The target is the bacterial chemotaxis protein CheW.

Target sequence: MLQLVSFFLGDEEYAIDVLKVQGIDRVSEITRVPRAPDFVQGVINLRGKIVPIIDLRSRIGLPPKEADRNSRVIVVDMGREVVGLRVDGVREVLRVPASVVEPPPDMTNAESNEFVEGMGKLEDRIILILNVDKILDSSERQALRNFTEDQS

Starting binder sequence: DRAFERAEEFIDEFRDKIPDEEIVVNIYIAFRNFGDDAESLIKELYDEAEGDPDKLFDLINEENDDYYYARQ

Modelled complex:
């Protein structure tokens, strides 16, 4: 039994392991940092902690979109790094039996194939399950650590 | 698993008082963090919020943040 938080990127529904989630926040003022790695949209101050924001639309190859009232930040634990994943909206927490999880489909953006680990089919829903630990590769994680150390 | 089942039961009973999906998700997270204490905590925060969903959202996030950063 998988326990997931589902969310939207464009018209597609995605999900991540709820055990990786620290919380869901609303999109507040994101501070752009000119020297940030390309995959970092900026940072936000979450109750005294500086959290780098990754635009998940960009990671899966969707066109850029300005945050709106439905936009949310999913704060995730990536080991020693805490990052915010900006998404188009959060839907729910759900349980998915492992038996209904199929291999991932071919993704239009080949880089997405590295962190889309499965596809859950539920009634009339198709949910693409992401591996949070693979959203950033090792070099991107190092760049993120260097960036966060420079900002403190 | 046990914390998730307890969160589901709580949310089913309190569905009419929980208007937003991000609050629902953060309640699940609170049950994971606080276990047996989560139900009483959320009820106290609901009373403190006095029916204001934005205040409830902030109060739950503060408790979940305190959990994570107290462990640092």
């Amino acid at each position: 039994m998988l326990q997931l938080v589902s969310f939207f990127l464009g018209d597609e529904e995605y999900a991540i392991d709820v055990l990786k989630v620290q919380g869901i926040d609303r999109v507040s003022e994101i501070t752009r940092v000119p020297r940030a790695p390309d995959f970092v949209q900026g940072v936000i101050n979450l109750r005294g902690k500086i959290v780098p924001i990754i635009d998940l639309r960009s990671r899966i190859g969707l066109p850029p979109k300005e945050a709106d009232r439905n936009s949310r930040v999913i704060v995730v634990d990536m080991g020693r790094e805490v990052v915010g994943l900006r998404v188009d909206g959060v839907r729910e927490v759900l349980r998915v039996p492992a038996s209904v999880v199929e291999p991932p489909p071919d993704m239009t953006n080949a880089e997405s194939n590295e962190f889309v680990e499965g596809m859950g089919k539920l009634e009339d829903r198709i949910i693409l399950i992401l591996n949070v630990d693979k959203i950033l590769d090792s070099s991107e994680r190092q760049a993120l650590r260097n960036f966060t150390e420079d900002q403190s | 698993d046990r914390a998730f089942e307890r969160a589901e039961e709580f949310i089913d009973e309190f569905r009419d008082k929980i208007p937003d999906e991000e609050i629902v998700v953060n309640i699940y997270i609170a049950f994971r963090n606080f276990g047996d204490d989560a139900e009483s905590l959320i009820k106290e925060l609901y009373d403190e919020a006095e029916g204001d969903p934005d205040k409830l959202f902030d109060l739950i996030n503060e408790e979940n943040d305190d959990y994570y950063y107290a462990r640092q």

All structures and binding effects described here are computed estimates that only experiments could confirm.

## Variant 1: Two charge reversals

What happens when E22R and R32E reverse two charges on the binder's second helix?

Result: The variant ranks far lower than its parent, the starting design. In the parent, binder Glu22 forms salt bridges with target Arg26 and Arg72, while binder Arg32 hydrogen-bonds to the target backbone at Val18 and Val21. The variant cannot be placed reliably on CheW. Repulsion between arginines is plausible, but neither change is tested alone.

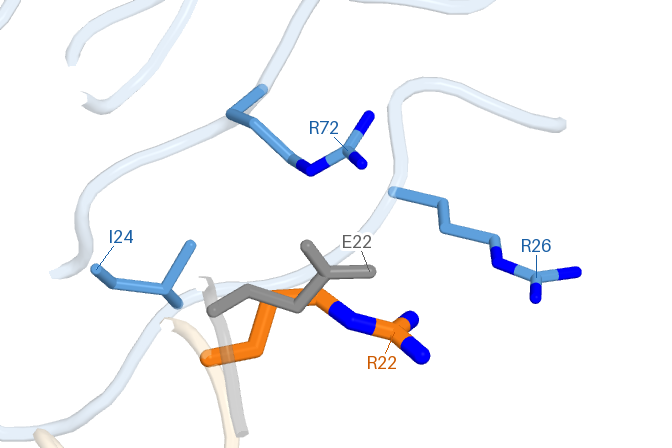
E22R near target Ile24, Arg26 and Arg72, with the old side chain gray, the new one orange and target residues blue. These views use one predicted model apiece and draw its polar contacts as dashes; a bond that most other predictions lack is treated as absent in the text.

## Variant 2: Two leucines and a serine

How does the starting design respond to I29L, R32S and E62L?

Result: Computed binding goes down sharply. Binder Leu29 keeps isoleucine's contact with target Val21 but loses Gln22 and Gly23, and binder Ser32 lacks arginine's backbone hydrogen bonds. Binder Leu62 rests against target Arg47, apparently too little to offset the losses along helix 2.

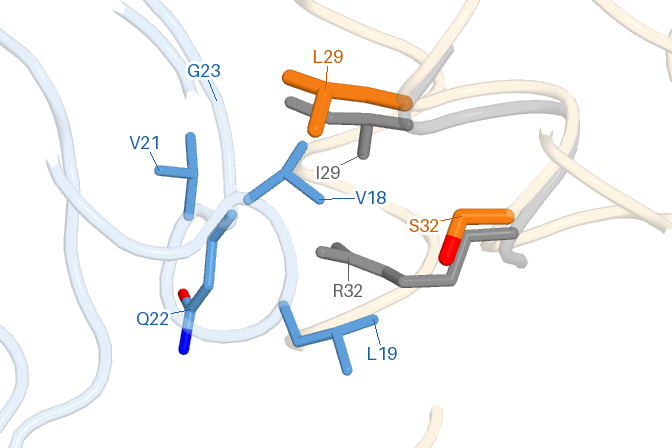
I29L and R32S beside target Val18, Leu19, Val21, Gln22 and Gly23.

## Variant 3: Shorter side chains

Does it matter if E8D, E22D and R32Q shorten three interface residues?

Result: The ranking is about the same, so the parent stays. Binder Asp8 and Asp22 keep salt bridges to target Arg95 and Arg72, respectively, though Asp22 no longer pairs with Arg26. Binder Gln32 loses arginine's backbone hydrogen bonds, suggesting that they are dispensable.

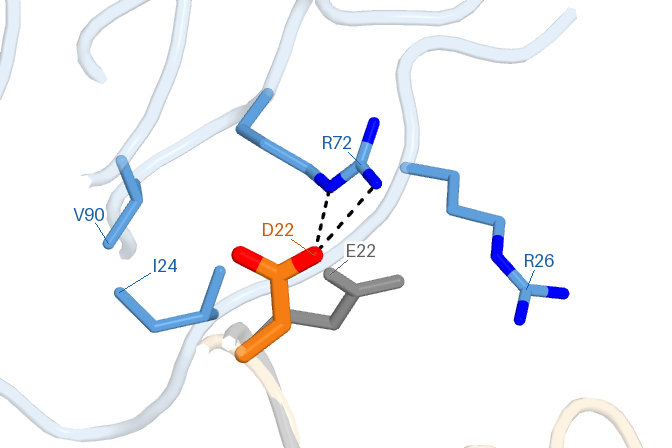
E22D among target Ile24, Arg26, Arg72 and Val90.

## Variant 4: An amide at position 5

What does removing a charge from helix 1 with E5Q do?

Result: Computed binding holds steady, and the change is not kept. The salt bridge from binder Glu5 to target Arg95 fades to a glancing contact. Binder Glu8 pairs with the same arginine, which may be enough.

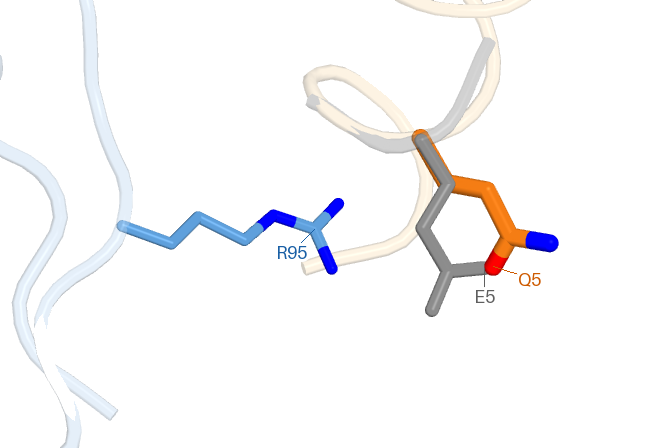
E5Q next to target Arg95.

## Variant 5: Two lysines

How do R32K and E44K fare together?

Result: They finish about level with the parent, which is retained. Binder Lys32 lies against target Leu19 and keeps the hydrogen bond to the backbone of Val21, but not Val18. Binder position 44, on helix 3, makes no lasting target contact with either side chain.

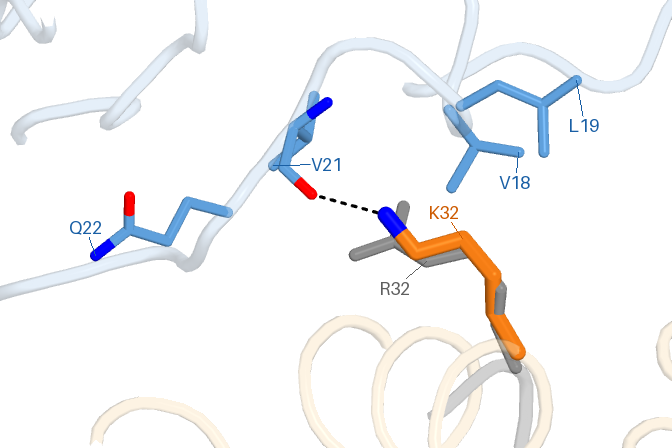
R32K beside target Val18, Leu19, Val21 and Gln22.

## Variant 6: A serine at position 54

What follows when D54S replaces an acid on helix 4?

Result: The variant comes out behind in the prediction and is dropped. Binder Asp54 forms a salt bridge with target Arg26, which the small, neutral serine only brushes. Losing that charge pair probably explains the decline.

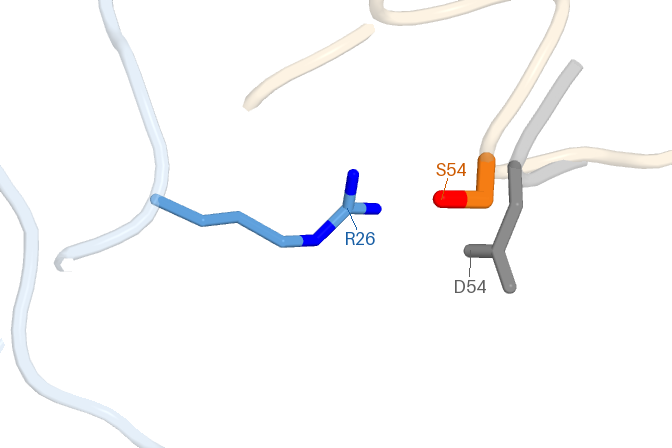
D54S next to target Arg26.

## Variant 7: An aspartate at position 5

What if E5D shortens the helix 1 side chain but keeps its charge?

Result: The prediction hardly moves, and the starting design remains the parent. Binder Asp5 pairs with target Arg95 just as glutamate does.

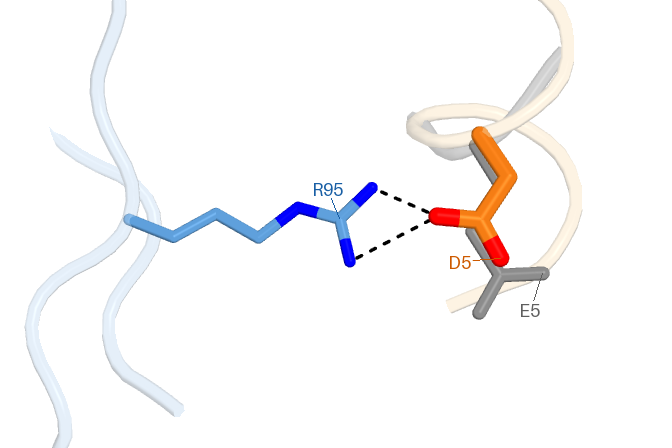
E5D next to target Arg95.

## Variant 8: A ring at position 65

How does trading an acid for an aromatic ring, D65Y, play out on helix 4?

Result: Computed binding goes up, making this the new parent. Binder Asp65 forms a salt bridge with target Arg47, whereas Tyr65 lies across target Gln22, Gly23, Leu46 and Val75. Covering this partly nonpolar patch seems to be worth more than the charge pair.

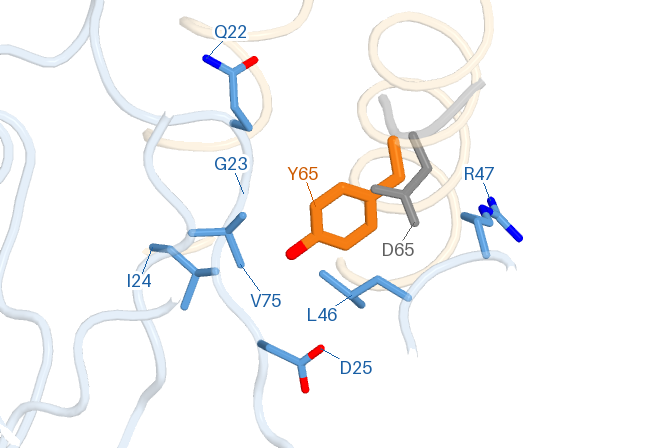
D65Y with target residues including Gln22, Gly23, Leu46, Arg47 and Val75.

## Variant 9: The start of helix 2

Binder Glu21 now sits near a like charge, target Glu92. What do E21R and V24I do?

Result: The pair ranks lower and is discarded. The like-charge contact disappears, but binder Arg21 merely grazes target Arg91, and binder Ile24 loses valine's contact with target Val93. Binder Asp20 and Glu22 also lose their salt bridges to target Arg26, although binder Asp58 gains one. Either change could be responsible.

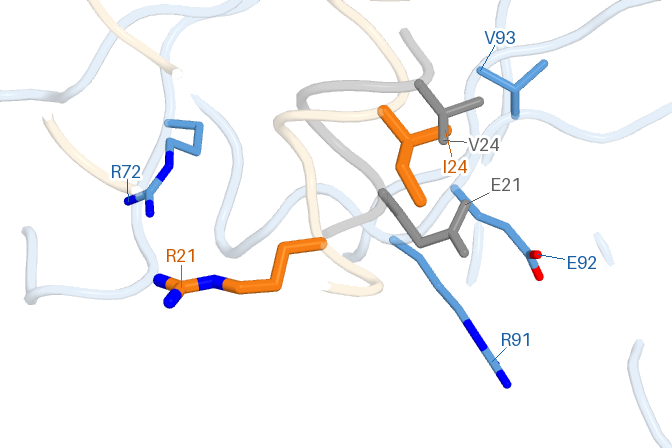
E21R and V24I near target Arg72, Arg91, Glu92 and Val93.

## Variant 10: The hydroxyl at position 68

What is the effect of removing a hydroxyl from helix 4 with Y68F?

Result: It is essentially a tie, so the parent stands. Binder Phe68 loses the hydrogen bond to target Asp77 but still touches Gln22, Asp77 and Val82. The ring appears to be the useful part.

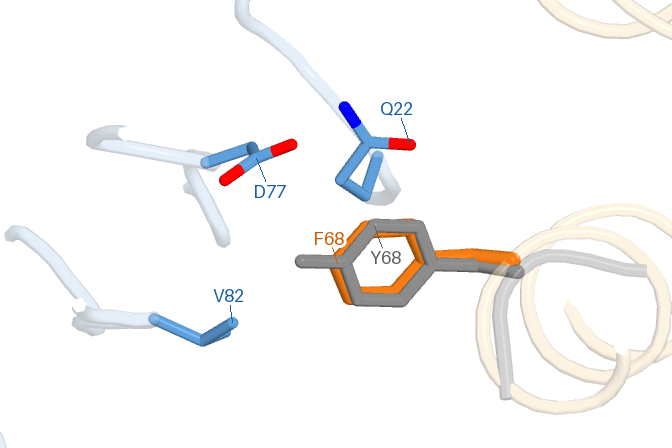
Y68F against target Gln22, Asp77 and Val82.

## Variant 11: The hydroxyl at position 69

What about the same change next door, Y69F?

Result: This one comes out ahead in the prediction and is carried forward. Binder Phe69 keeps tyrosine's contacts with target Leu46, Arg47 and Lys49 and adds Val82. A wholly nonpolar ring may better suit these hydrophobic residues and the carbon stems of the charged ones.

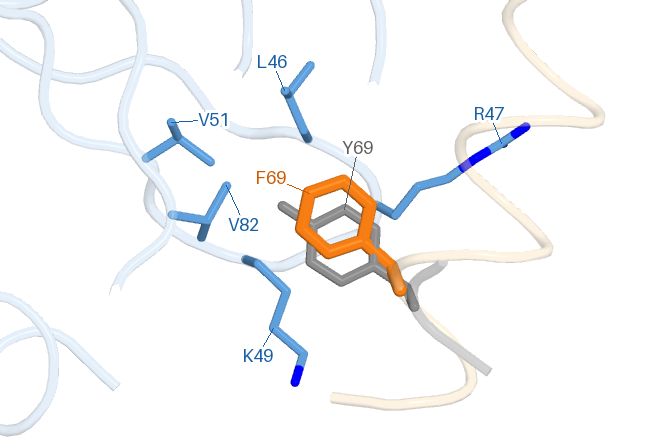
Y69F among target Leu46, Arg47, Lys49, Val51 and Val82.

## Variant 12: Changes on two helices

Where does combining N26L, E62D and Y68F lead?

Result: The variant ranks higher, and all three changes enter the parent. Binder Leu26 meets target Ile24, where the parent's Asn26 has no stable contact. Binder Asp62 retains the salt bridge to target Arg47, and binder Phe68 keeps its ring contacts. Since Y68F alone is neutral in variant 10, the leucine's hydrophobic contact is a plausible explanation, though no variant isolates it.

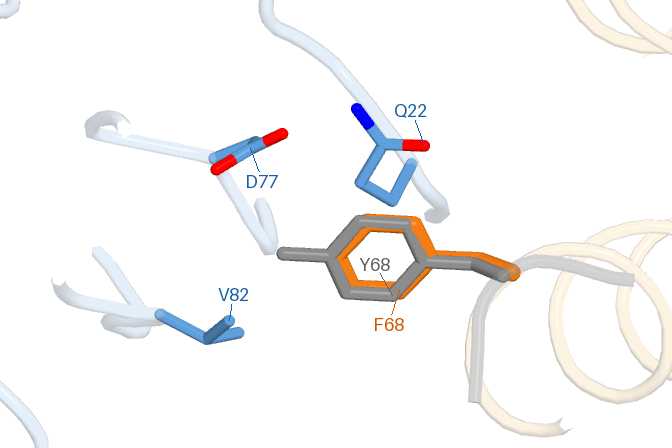
Y68F beside target Gln22, Asp77 and Val82.

## Variant 13: An extra carbon at position 25

Does enlarging a helix 2 side chain with V25I make a difference?

Result: Computed binding is about unchanged, and valine stays. Binder Ile25 touches the same target residues, Val5, Ile24, Glu92 and Val93, so the extra carbon finds no new partner.

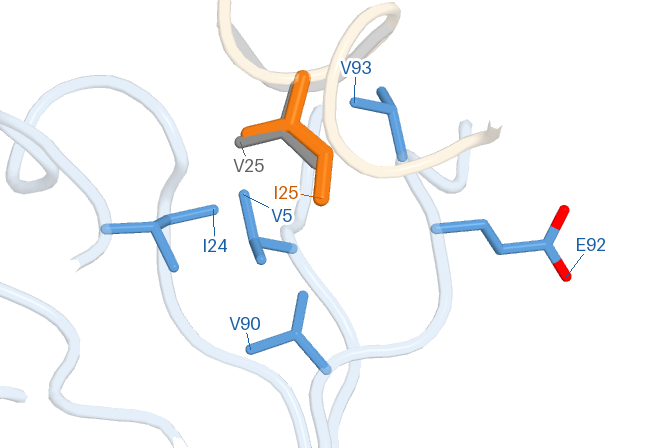
V25I among target Val5, Ile24, Val90, Glu92 and Val93.

## Variant 14: A histidine at position 68

How does the smaller, more polar ring of F68H compare?

Result: Computed binding goes down, so the parent keeps Phe68. Binder His68 hydrogen-bonds to target Gln22 but loses contact with Asp77 and Val82. Tyrosine and phenylalanine both span this patch, suggesting that coverage matters more than a hydrogen bond.

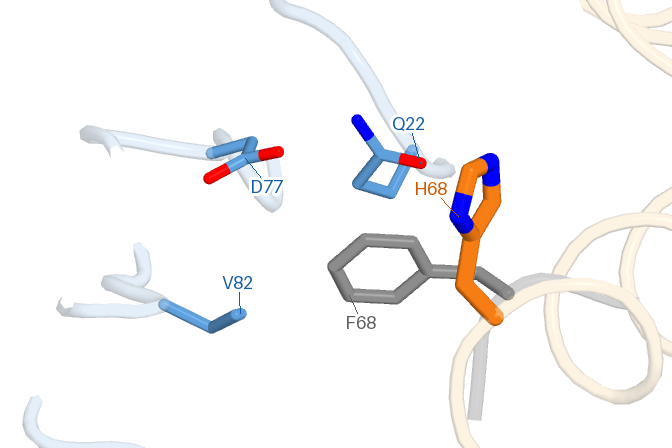
F68H near target Gln22, Asp77 and Val82.

## Variant 15: Positions 3 and 57

What comes of pairing A3W on helix 1 with F57H on helix 4?

Result: Together they come out ahead in the prediction, giving a new parent. Unlike alanine, binder Trp3 reaches target Val18 and Leu19, while binder Phe4 shifts from those residues to target Val93 and Arg95. Binder His57 loses phenylalanine's contact with target Arg26 but stays against Ile24 and hydrogen-bonds to its backbone. The gain could reflect wider nonpolar coverage, that bond, or both.

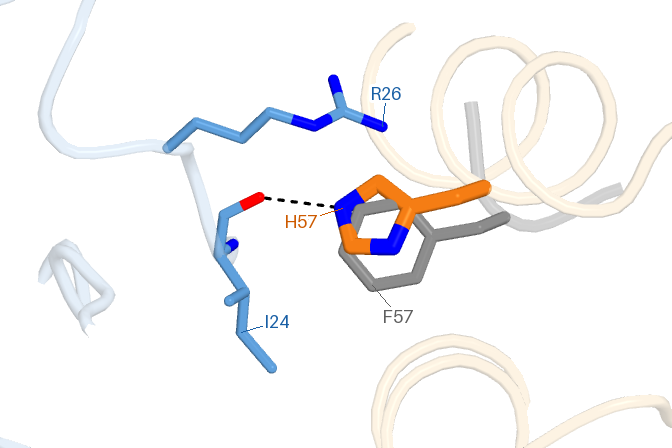
F57H beside target Ile24 and Arg26.

## Variant 16: Position 5 revisited

How does E5D behave now that helix 1 carries a tryptophan?

Result: It ranks alongside the parent and is not adopted. Binder Asp5 forms a salt bridge with target Arg95, which Glu5 now scarcely reaches. The bridge may add little because binder Glu8 already pairs with that arginine.

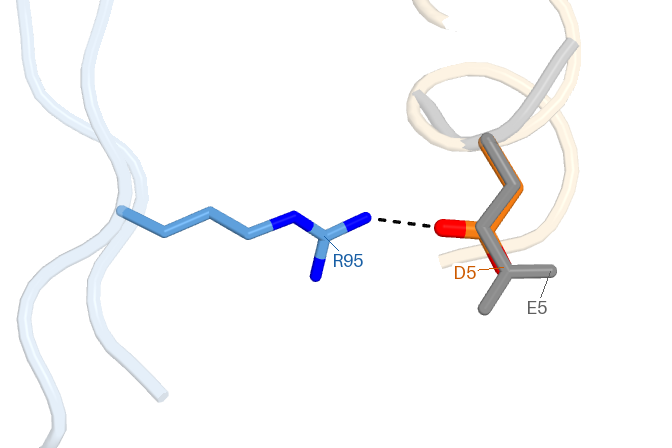
E5D near target Arg95.

## Variant 17: A ring at position 32

What happens when R32Y replaces the helix 2 arginine?

Result: The prediction shows no real shift, and the parent is kept. Binder Tyr32 still lies against target Leu19 but gives up hydrogen bonds to Gln22 and the backbone of Val18, Leu19 and Val21. The contacts do not explain why this costs so little.

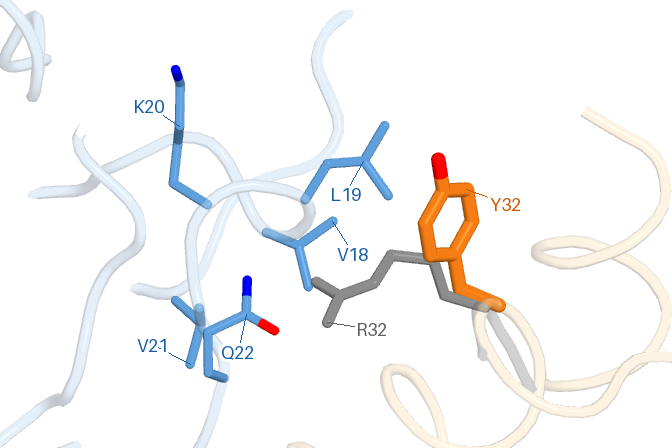
R32Y alongside target Val18, Leu19, Lys20, Val21 and Gln22.

## The final design

Variant 15 is the best overall and ranks far higher than the start in predicted binding. It carries A3W, N26L, F57H, E62D, D65Y, Y68F and Y69F, and its interface is modelled with confidence.

Final binder sequence: DRWFERAEEFIDEFRDKIPDEEIVVLIYIAFRNFGDDAESLIKELYDEAEGDPDKLHDLINDENYDYFFARQ

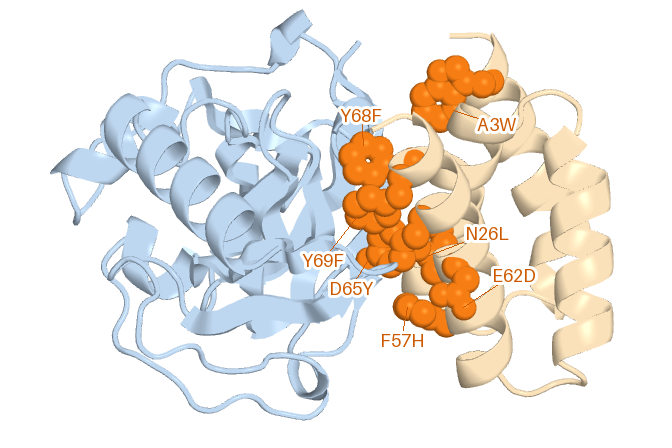
The final complex, with the target pale blue, the binder pale orange and side chains that differ from the start as orange spheres.

## What CheW wants from a binder

The predictions most clearly favor aromatic rings on binder helix 4: tyrosine at 65 over target Gly23, Leu46 and Val75, phenylalanine at 69 beside target Leu46, and either ring at 68 against target Val82. On helix 2, the binder's nonpolar Val25, Leu26 and Ile29 cover the surface around target Val21, Ile24 and Val93. Binder Leu26, Trp3 and His57 are favored only as parts of combined changes.

Around this core, the modelled interface pairs binder acids with target arginines: Glu8 with Arg95, Glu22 with Arg72, Asp58 with Arg26, and Asp62 and Asp66 with Arg47. Binder positions 5 and 32 tolerate several side chains.

The predictions argue against histidine at binder position 68 and, in the starting design, serine at 54. They also disfavor E22R with R32E, I29L with R32S and E62L, and E21R with V24I. Overall, they favor broadening the nonpolar contact while keeping acids opposite CheW's arginines.